A phenylalanine sits in a loop of the nickel metallochaperone HypA from Candidatus Omnitrophota, between a glutamate and a glycine. This loop and a second, proline-containing stretch form the site for a nanobody binder.

Target sequence (possibly one domain of the protein): MHDIHILKNIFKYLQEQEDQACRKLKKVHFSISEFGNFNQEHFLEHYRHAVRATRFQGLEIAVKTIPFGPELEITGLEFAGQTSKEE

Starting nanobody: QVQLVESGGGSVQAGGSLRLSCAASGSSRTPDYMGWYRQAPGKQRELVAAISNDGTTKYADFVKGRFTISRDNAKNTVYLQMNSLKPEDTAVYYCKALILGPYDPDEYYSYWGQGTQVTVSS

Structure prediction before any mutation:
């Protein structure tokens, strides 16, 4: 299991989500399982380094540790300029 | 207060089997999740297998069907049946347990055992 592979897949997925929504991402929510190989501190350190080489520089993230579930999961996306449906 | 005690480690020839046990004591509740990690010299600790109190299981890719996790909730014990052992399985195996808080589903506590050595000779 290799962290660099996971980060590349994350940025590819985020790119696809921005393209599909036609809006820039504002914030991404992650969960990390207590029964996985990632710890929050290690993930954040690698993410902060890797994200600077991408279009997602400045993207806010939130990370929550959960007791059981997928080792790493994107649990929410917030887009810039996104408001209620009346907008 | 919660203590995890591993047993069943030892030395075995490649192709052999071992059964690890981890008993949780000092809790009035059955742990919600239990599992096994391992750490070989010079390597990071890595997940081997985990099991929930309802029996849902999770295995690392390297297990490839060789290991089976199970639990006996009446004894607050988790087991790891290790078959077809290889020299690369040599490591200290650690038990981990999670106990969820009774009032807040986002509150939980993790506990670790002190480890049991598994050595697989070629």
């Amino acid at each position: 299991m290799h962290d660099i592979h996971i980060l590349k897949n994350i940025f590819k997925y985020l790119q696809e989500q921005e393209d599909q929504a036609c809006r820039k991402l504002k914030k991404v929510h992650f969960s990390i399982s207590e029964f996985g190989n990632f710890n929050q501190e290690h993930f954040l350190e690698h993410y902060r380094h890797a994200v600077r080489a991408t279009r997602f520089q400045g993207l806010e993230i939130a990370v929550k540790t959960i007791p059981f579930g997928p080792e790493l999961e994107i649990t929410g996306l917030e887009f810039a300029g996104q408001t209620s449906k009346e907008e | 207060q919660v203590q995890l005690v591993e047993s069943g480690g030892g030395s075995v020839q490649a192709g052999g089997s071992l059964r690890l046990s981890c008993a949780a004591s000092g809790s009035s509740r059955t742990p919600d999740y239990m599992g096994w990690y391992r750490q070989a010299p010079g390597k990071q600790r890595e997940l081997v297998a985990a099991i929930s109190n309802d029996g849902t299981t999770k295995y690392a890719d390297f297990v490839k069907g060789r290991f089976t996790i199970s639990r006996d909730n009446a004894k607050n014990t988790v087991y790891l049946q290790m078959n077809s052992l290889k020299p690369e399985d040599t490591a200290v195996y650690y038990c981990k347990a999670l106990i969820l808080g009774p009032y807040d589903p986002d509150e939980y506590y993790s506990y670790w055992g002190q480890g049991t050595q598994v050595t697989v000779s070629s």

Every structure and effect described here is computed, and none is measured. Numbering is sequential along each chain, with no antibody scheme. Mutations are always in the binder, and each variant is made from and compared with the working design, the best so far.

Problem: Binder Ala50 in CDR2 rests against target Phe35 and Phe68, and Asp106 in CDR3 forms a salt bridge with target Lys64. Will the target be bound less tightly after A50I+D106R?

Solution: Yes, far less tightly in the prediction, which yields no reliable complex. Isoleucine may crowd the aromatic rings, and arginine would put a positive charge near Lys64.

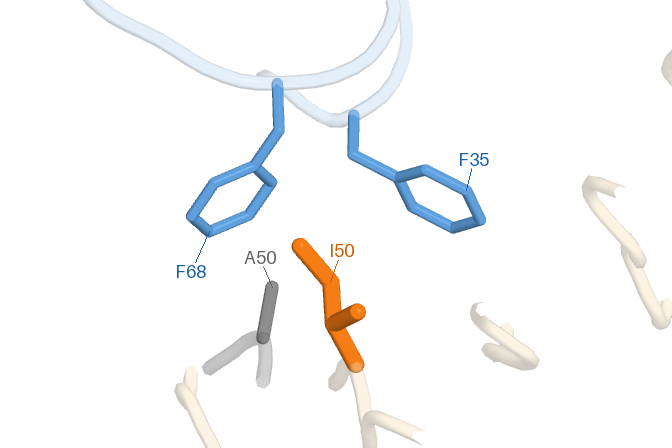
A50I beside target Phe35 and Phe68, with the old side chain gray, the new one orange and target residues blue. Dashes in these pictures mark polar contacts in a single prediction; the text counts only contacts that most of the models share.

Problem: In CDR3, Tyr108 lies against target Glu34, Ile66 and Pro67 and hydrogen-bonds to Glu34 and the Thr65 backbone, while Ser110 grazes Glu34. Would dropping Y108M+S110Y from the panel mean missing a better binder?

Solution: No, it is predicted to bind about the same, and the working design stands. Met108 covers target Thr65, Ile66 and Pro67 without the hydrogen bonds, and Tyr110 stays peripheral. New contacts, from binder Lys58 to target Ser33 and binder Lys96 to Glu34, may compensate.

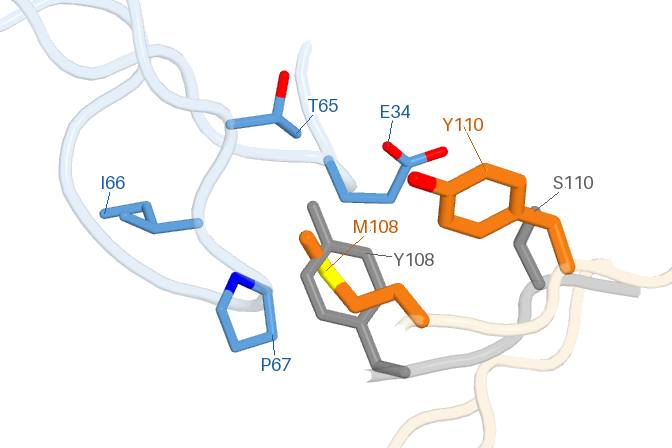
Y108M+S110Y with target Glu34, Thr65, Ile66 and Pro67.

Problem: Binder Gly35 in CDR1 just reaches target Phe35. Lys58 in CDR2 meets target Phe68 and hydrogen-bonds to the backbone of Phe35 and Gly69. Does G35N+K58Q affect binding?

Solution: It seems to: predicted binding weakens sharply, with no dependable placement. Asparagine may fill space that Phe35 needs, and glutamine lacks lysine's reach and charge.

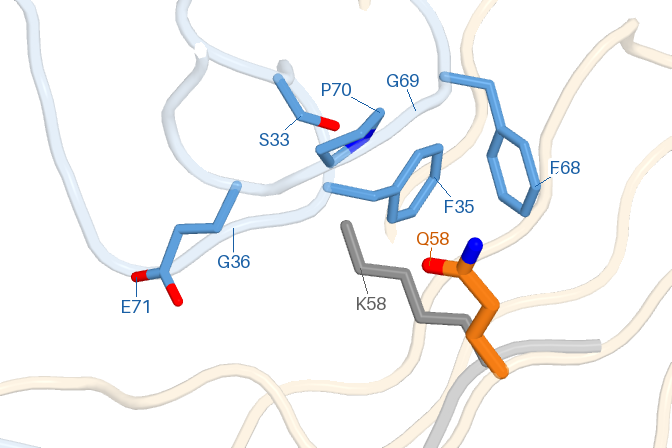
K58Q, overlaid on the earlier pose, near target Phe35, Phe68 and Gly69.

Problem: Leu98 in CDR3 nestles against target Glu34, Phe35 and Pro67, with binder Ser110 at the edge of Glu34. Does L98A+S110A loosen the hold on the target?

Solution: Yes, greatly, according to the model, and the docking becomes uncertain. Alanine at 98 probably leaves a hollow between the two target segments, though the lost serine hydroxyl could also matter.

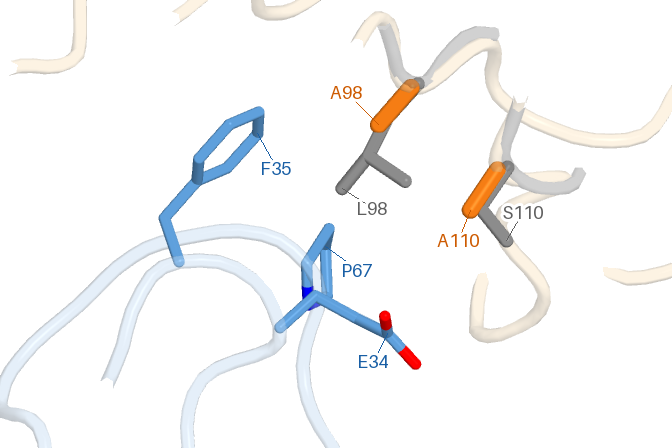
L98A+S110A, overlaid on the earlier pose, with target Glu34, Phe35 and Pro67.

Problem: Binder Leu98 and Tyr108 both touch target Glu34 and Pro67. I'm tempted to drop L98N+Y108S. Would I miss a better binder?

Solution: No, drop it; computed binding declines steeply and no clear complex emerges. Smaller or more polar side chains likely cover the nonpolar surface around Pro67 poorly.

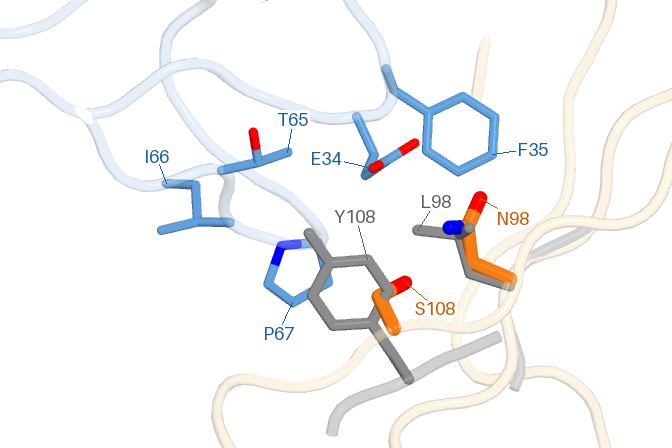
L98N+Y108S, overlaid on the earlier pose, with target Glu34, Phe35 and Thr65 to Pro67.

Problem: Binder Gly35 lies close to target Phe35, and Leu100 in CDR3 leans on target Pro67. Does G35E+L100F change binding?

Solution: It appears to: modelled binding is much weaker, and the binder has no settled position. Burying a charged glutamate beside Phe35 could be costly, but this pair cannot separate the two mutations.

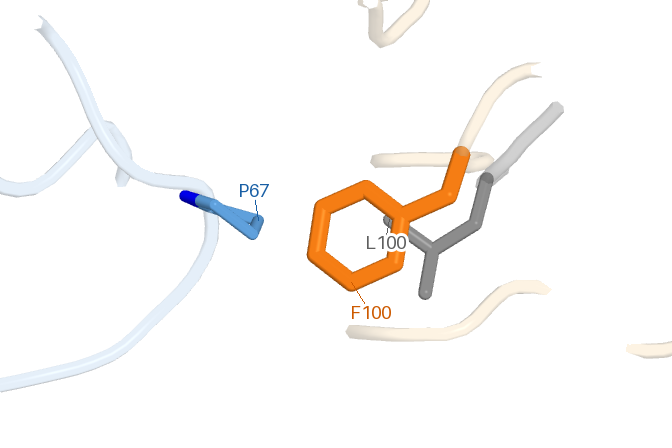
L100F, overlaid on the earlier pose, beside target Pro67.

Problem: Binder Ala50 touches target Phe35 and Phe68. Lys96 in CDR3 contacts Phe35 and holds target Glu34 by a salt bridge and a backbone hydrogen bond. Will the target be bound less tightly after A50W+K96I?

Solution: Yes, much less tightly by prediction, without a credible arrangement. Tryptophan is probably too large for alanine's space, and isoleucine can make neither of lysine's polar interactions.

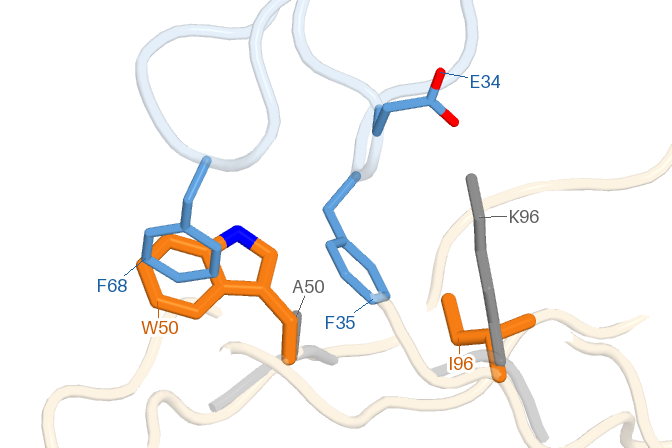
A50W+K96I, overlaid on the earlier pose, with target Glu34, Phe35 and Phe68.

Problem: Binder Leu98 meets target Glu34, Phe35 and Pro67, while Tyr108 spans Glu34 and Thr65 to Pro67. Would leaving out L98I+Y108W cost us a better binder?

Solution: Yes, keep it; it is predicted to bind better and becomes the working design. Ile98 retains leucine's partners. Trp108 lies along target Thr65, Ile66 and Pro67 without tyrosine's hydrogen bonds, and binder Ser110 now hydrogen-bonds to Glu34. A closer nonpolar fit is plausible, from either mutation or both.

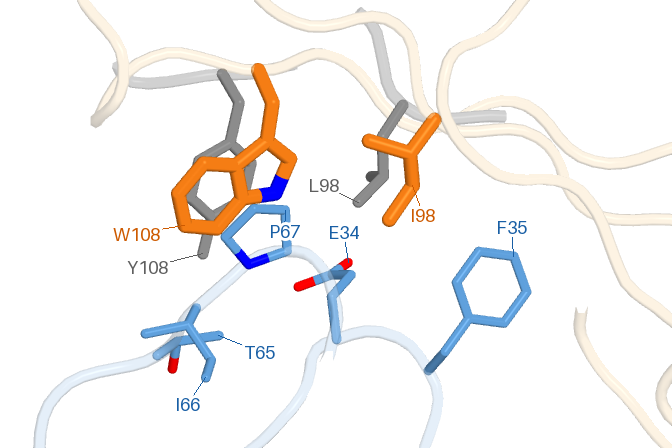
L98I+Y108W with target Glu34, Phe35 and Thr65 to Pro67.

Problem: Tyr33 in CDR1 presses on target Phe35, Pro67 and Phe68, and Ile51 in CDR2 brushes Phe68. Does Y33W+I51F affect binding?

Solution: It seems to: predicted binding falls a long way. Trp33 trades Pro67 for target Glu34, and Phe51 makes no stable target contact. Binder Lys58 loses Phe68 and Gly69, and Ser110 its bond to Glu34, suggesting that the added bulk shifts the target.

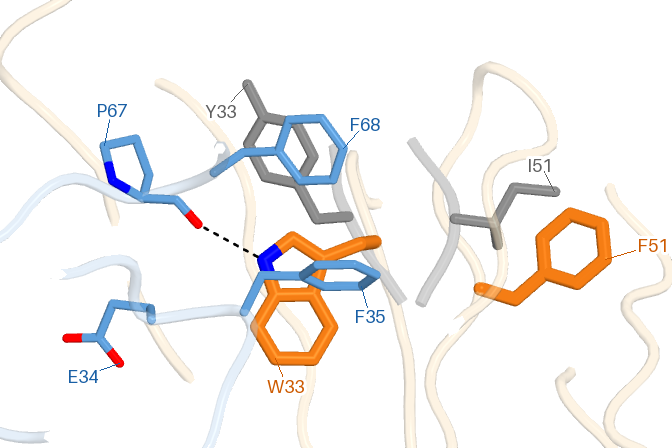
Y33W+I51F with target Glu34, Phe35, Pro67 and Phe68.

Problem: Binder Gly35 skirts target Phe35, and Lys58 bonds to the backbone of Phe35 and Gly69. Is the target held less tightly after G35M+K58M?

Solution: Yes, far less tightly in the model, which finds no convincing fit. Methionine at 58 cannot donate those hydrogen bonds. A nonpolar replacement for Gly35 is no rescue here, so size may be the difficulty at that position.

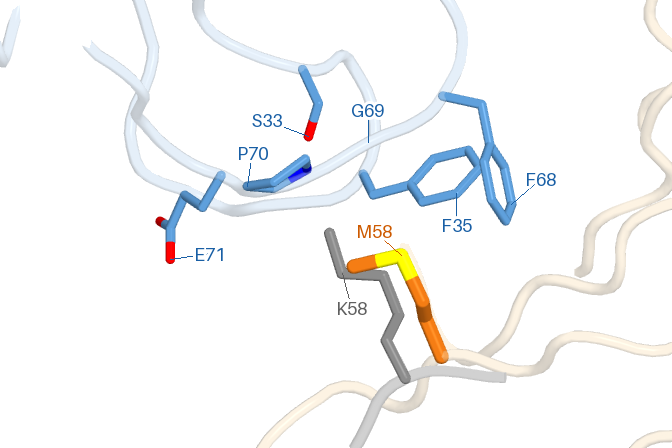
K58M near target Phe35, Phe68 and Gly69.

Problem: Binder Ile98 sits against target Glu34, Phe35 and Pro67, and Ser110 hydrogen-bonds to Glu34. If I drop I98R+S110E, do I miss a better binder?

Solution: No, drop it; expected binding declines severely and the placement is unreliable. Arginine brings charge into a largely nonpolar spot, while Glu110 would likely repel target Glu34.

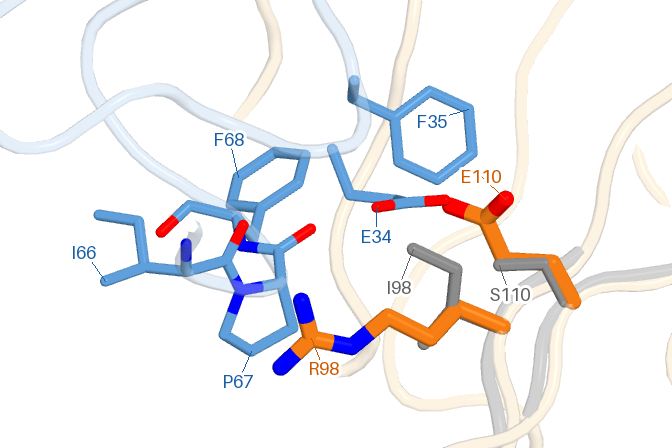
I98R+S110E, overlaid on the earlier pose, near target Glu34, Phe35 and Pro67.

Problem: Ser52 in CDR2 lies against target Phe68, and binder Lys96 pairs with target Glu34 beside Phe35. Does S52H+K96R alter binding?

Solution: It seems to: computed binding weakens markedly. Arg96 keeps the salt bridge and backbone bond, but His52 only grazes Phe68 and binder Ser110 releases Glu34. Binder Leu47 and Lys58 gain contacts with target Gly36 and Ser33, respectively. These modest shifts do not explain so large a loss.

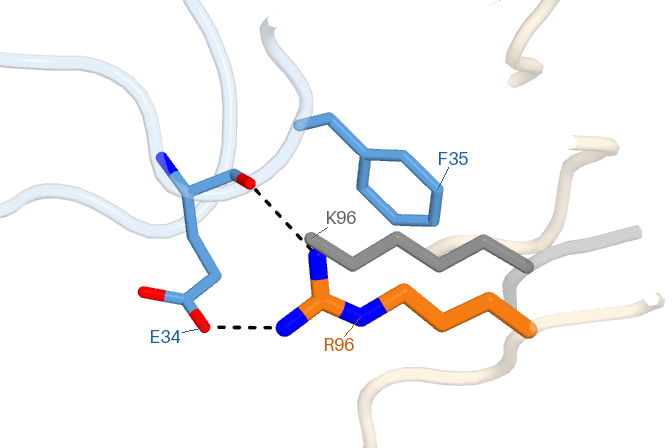
K96R with target Glu34 and Phe35.

Problem: Binder Tyr33 contacts target Phe35, Pro67 and Phe68, and Leu100 also rests on Pro67. Will the target be bound less tightly after Y33W+L100A?

Solution: Yes, predicted binding is far weaker, with no trustworthy complex. Tryptophan at 33 may again be too bulky, and alanine would leave Pro67 less covered.

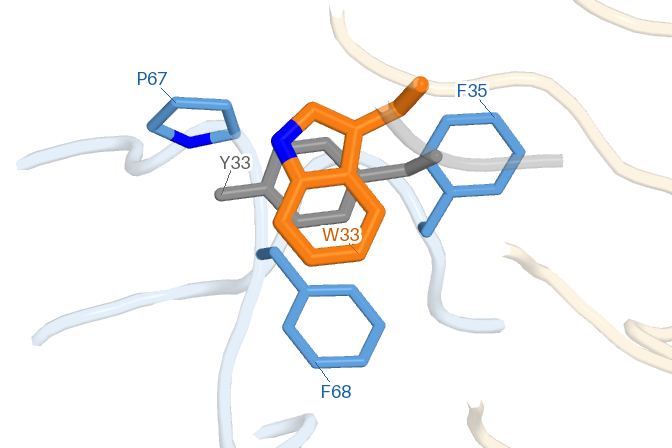
Y33W with target Phe35, Pro67 and Phe68.

Problem: Binder Tyr33 and Lys58 both touch target Phe68, and the lysine bonds to the backbone of Phe35 and Gly69. Would dropping Y33S+K58R mean missing a better binder?

Solution: Yes, keep it; modelled binding improves, making this the working design. Binder Ser33 still touches Phe35 and Phe68 and adds a hydrogen bond to the Pro67 backbone. Arg58 gives up the Phe35 bond, keeps the one to Gly69 and stretches along target Phe68, Gly69 and Pro70. Binder Trp108 replaces Ser110 in bonding to Glu34. Together, the small serine and long arginine may seat this target loop more snugly.

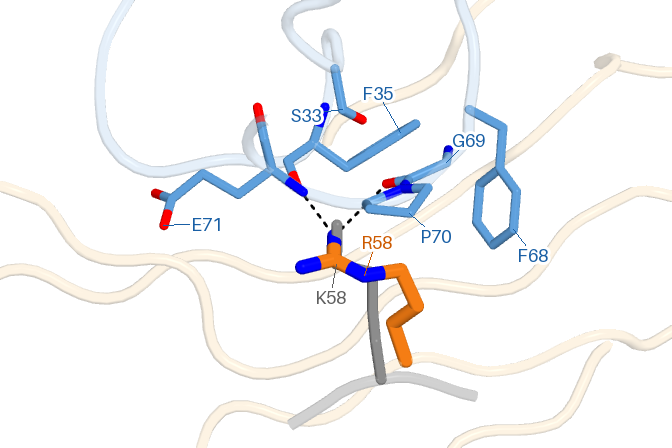
K58R near target Phe35, Phe68, Gly69 and Pro70.

Problem: Binder Ser33 bonds to the target's Pro67 backbone and touches Phe35 and Phe68, with binder Gly35 close to Phe35. Does S33R+G35A affect binding?

Solution: It appears to: predicted binding drops heavily, and the docking is unresolved. Arginine probably disrupts serine's short hydrogen bond, and even alanine's methyl group may crowd Phe35.

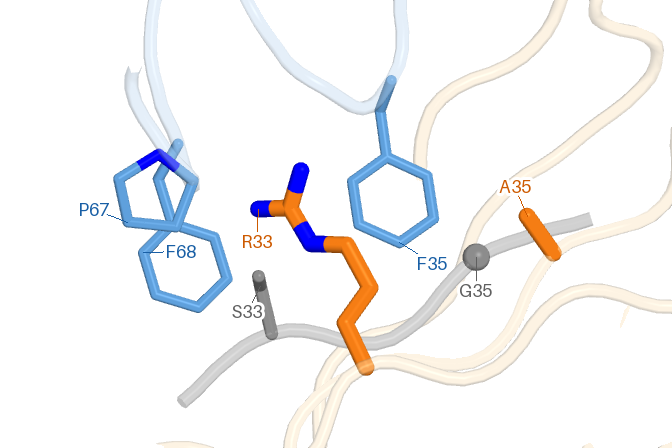
S33R+G35A with target Phe35, Pro67 and Phe68.

Problem: Binder Ser33 hydrogen-bonds to target Pro67, while Arg58 runs along target Phe68 to Pro70. Does S33M+R58K loosen binding?

Solution: Yes, the model expects weaker binding, though no collapse. Met33 touches Phe35 and Phe68 but loses the Pro67 bond, and Lys58 resumes its old contacts without reaching Pro70. Binder Trp108 leaves Glu34. Regained links from binder Asp106 to target Lys64 and Ser110 to Glu34 apparently do not compensate.

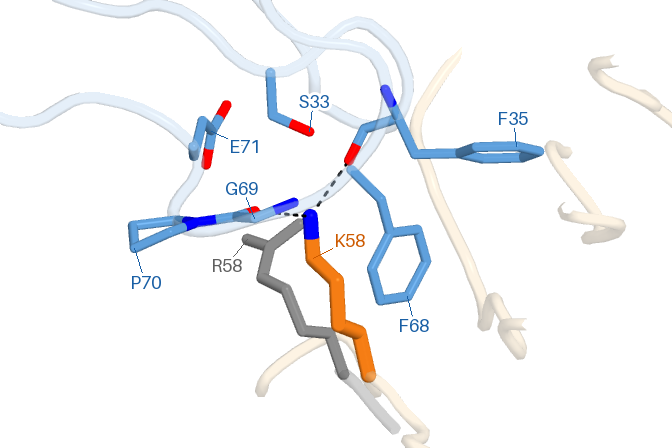
R58K near target Phe35, Phe68, Gly69 and Pro70.

Problem: Binder Arg58 bonds to the target's Gly69 backbone, and Lys96 forms the salt bridge with Glu34. I'm tempted to skip R58N+K96Y. Would I miss a better binder?

Solution: No, skip it; predicted binding is far poorer, with no well-defined complex. Both positive charges vanish: asparagine is likely too short to follow the loop, and tyrosine cannot form the salt bridge.

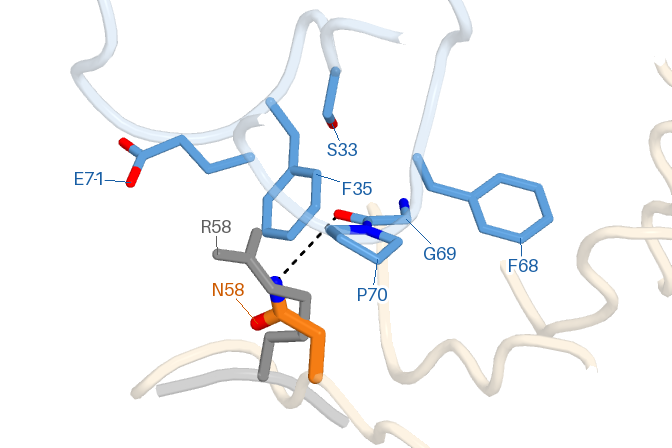
R58N near target Phe68, Gly69 and Pro70.

Problem: Binder Ser33 and Ser52 both meet target Phe68, and the former also touches Phe35 and bonds to Pro67. Does S33L+S52I change binding?

Solution: It seems to: computed binding weakens greatly. Leu33 and Ile52 still reach Phe68, but the Pro67 bond disappears. Binder Thr56 loses Phe68, and Arg58 no longer lies against Gly69 and Pro70. The larger side chains may push the loop away, despite a restored salt bridge from binder Asp106 to target Lys64.

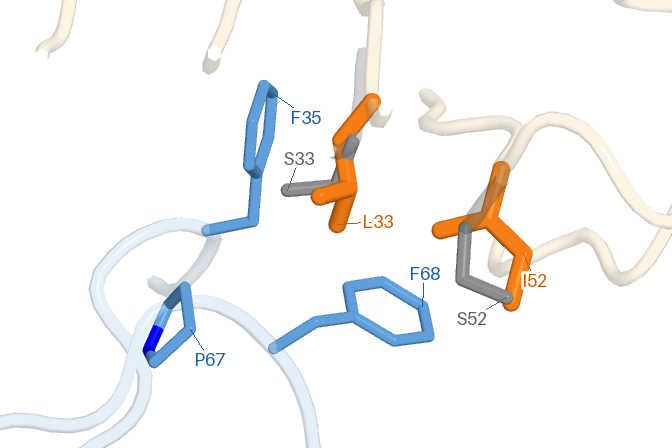
S33L+S52I with target Phe35, Pro67 and Phe68.

Problem: Asp32 in CDR1 only brushes target Pro67 and Phe68, and binder Leu100 rests on Pro67. Will the target be bound less tightly after D32Y+L100F?

Solution: No, more tightly in the prediction, and this becomes the working design. Tyr32 settles against Pro67 and Phe68, while Phe100 keeps the Pro67 contact. Aromatic rings often stack well on proline, which may explain the gain. L100F also appeared in the much weaker G35E variant, so G35E looks the likelier cause of that loss, although the backgrounds differ.

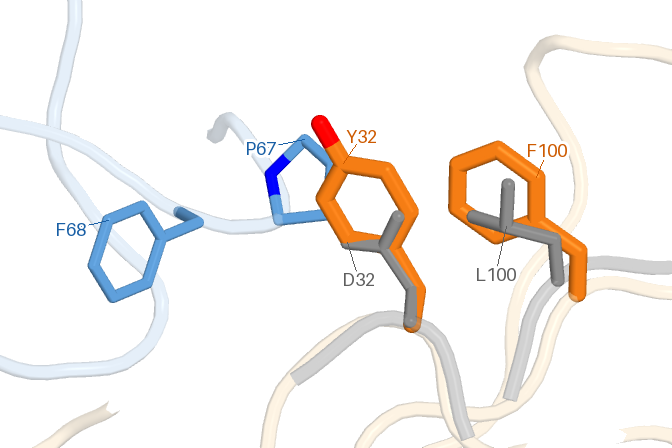
D32Y+L100F with target Pro67 and Phe68.

This variant is the best overall, carrying D32Y+Y33S+K58R+L98I+L100F+Y108W. It is predicted to bind far better than the starting nanobody, with moderate confidence in the modelled interface.

Final sequence: QVQLVESGGGSVQAGGSLRLSCAASGSSRTPYSMGWYRQAPGKQRELVAAISNDGTTRYADFVKGRFTISRDNAKNTVYLQMNSLKPEDTAVYYCKAIIFGPYDPDEWYSYWGQGTQVTVSS

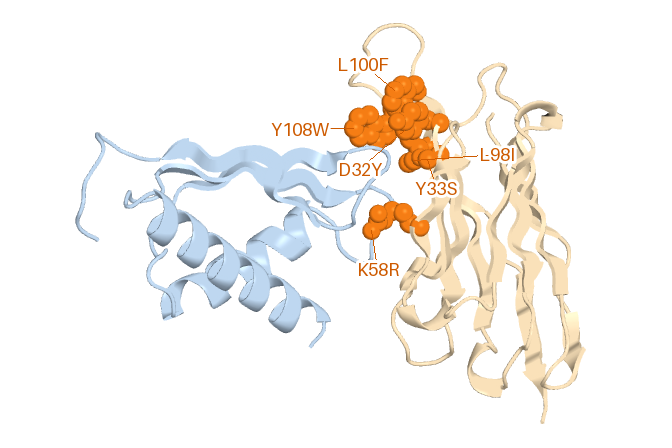
The final complex, with the target pale blue, the binder pale orange and side chains that differ from the start as orange spheres.

Because mutations come in pairs, preferences at single positions remain inferences. The predictions favor a close fit around target Phe35 and Phe68, with small residues at binder positions 33, 35, 50 and 52: serine, glycine, alanine and serine. In the framework, the untested Tyr37 and Leu47 flank Phe35 and hydrogen-bond to its loop.

Around target Pro67 and the strand before it, the predictions favor broad nonpolar cover from binder Tyr32, Phe100 and Trp108, with Ile98 against Glu34 and Phe35. They also favor two long, positive side chains: Lys96 for the salt bridge and backbone bond to target Glu34, and Arg58 to follow Phe68 to Pro70 and bond to the Gly69 backbone.

They disfavor any side chain at binder position 35, added bulk at 33, 50 or 52, small or polar residues at 98, and loss of the positive charge at 58 or 96.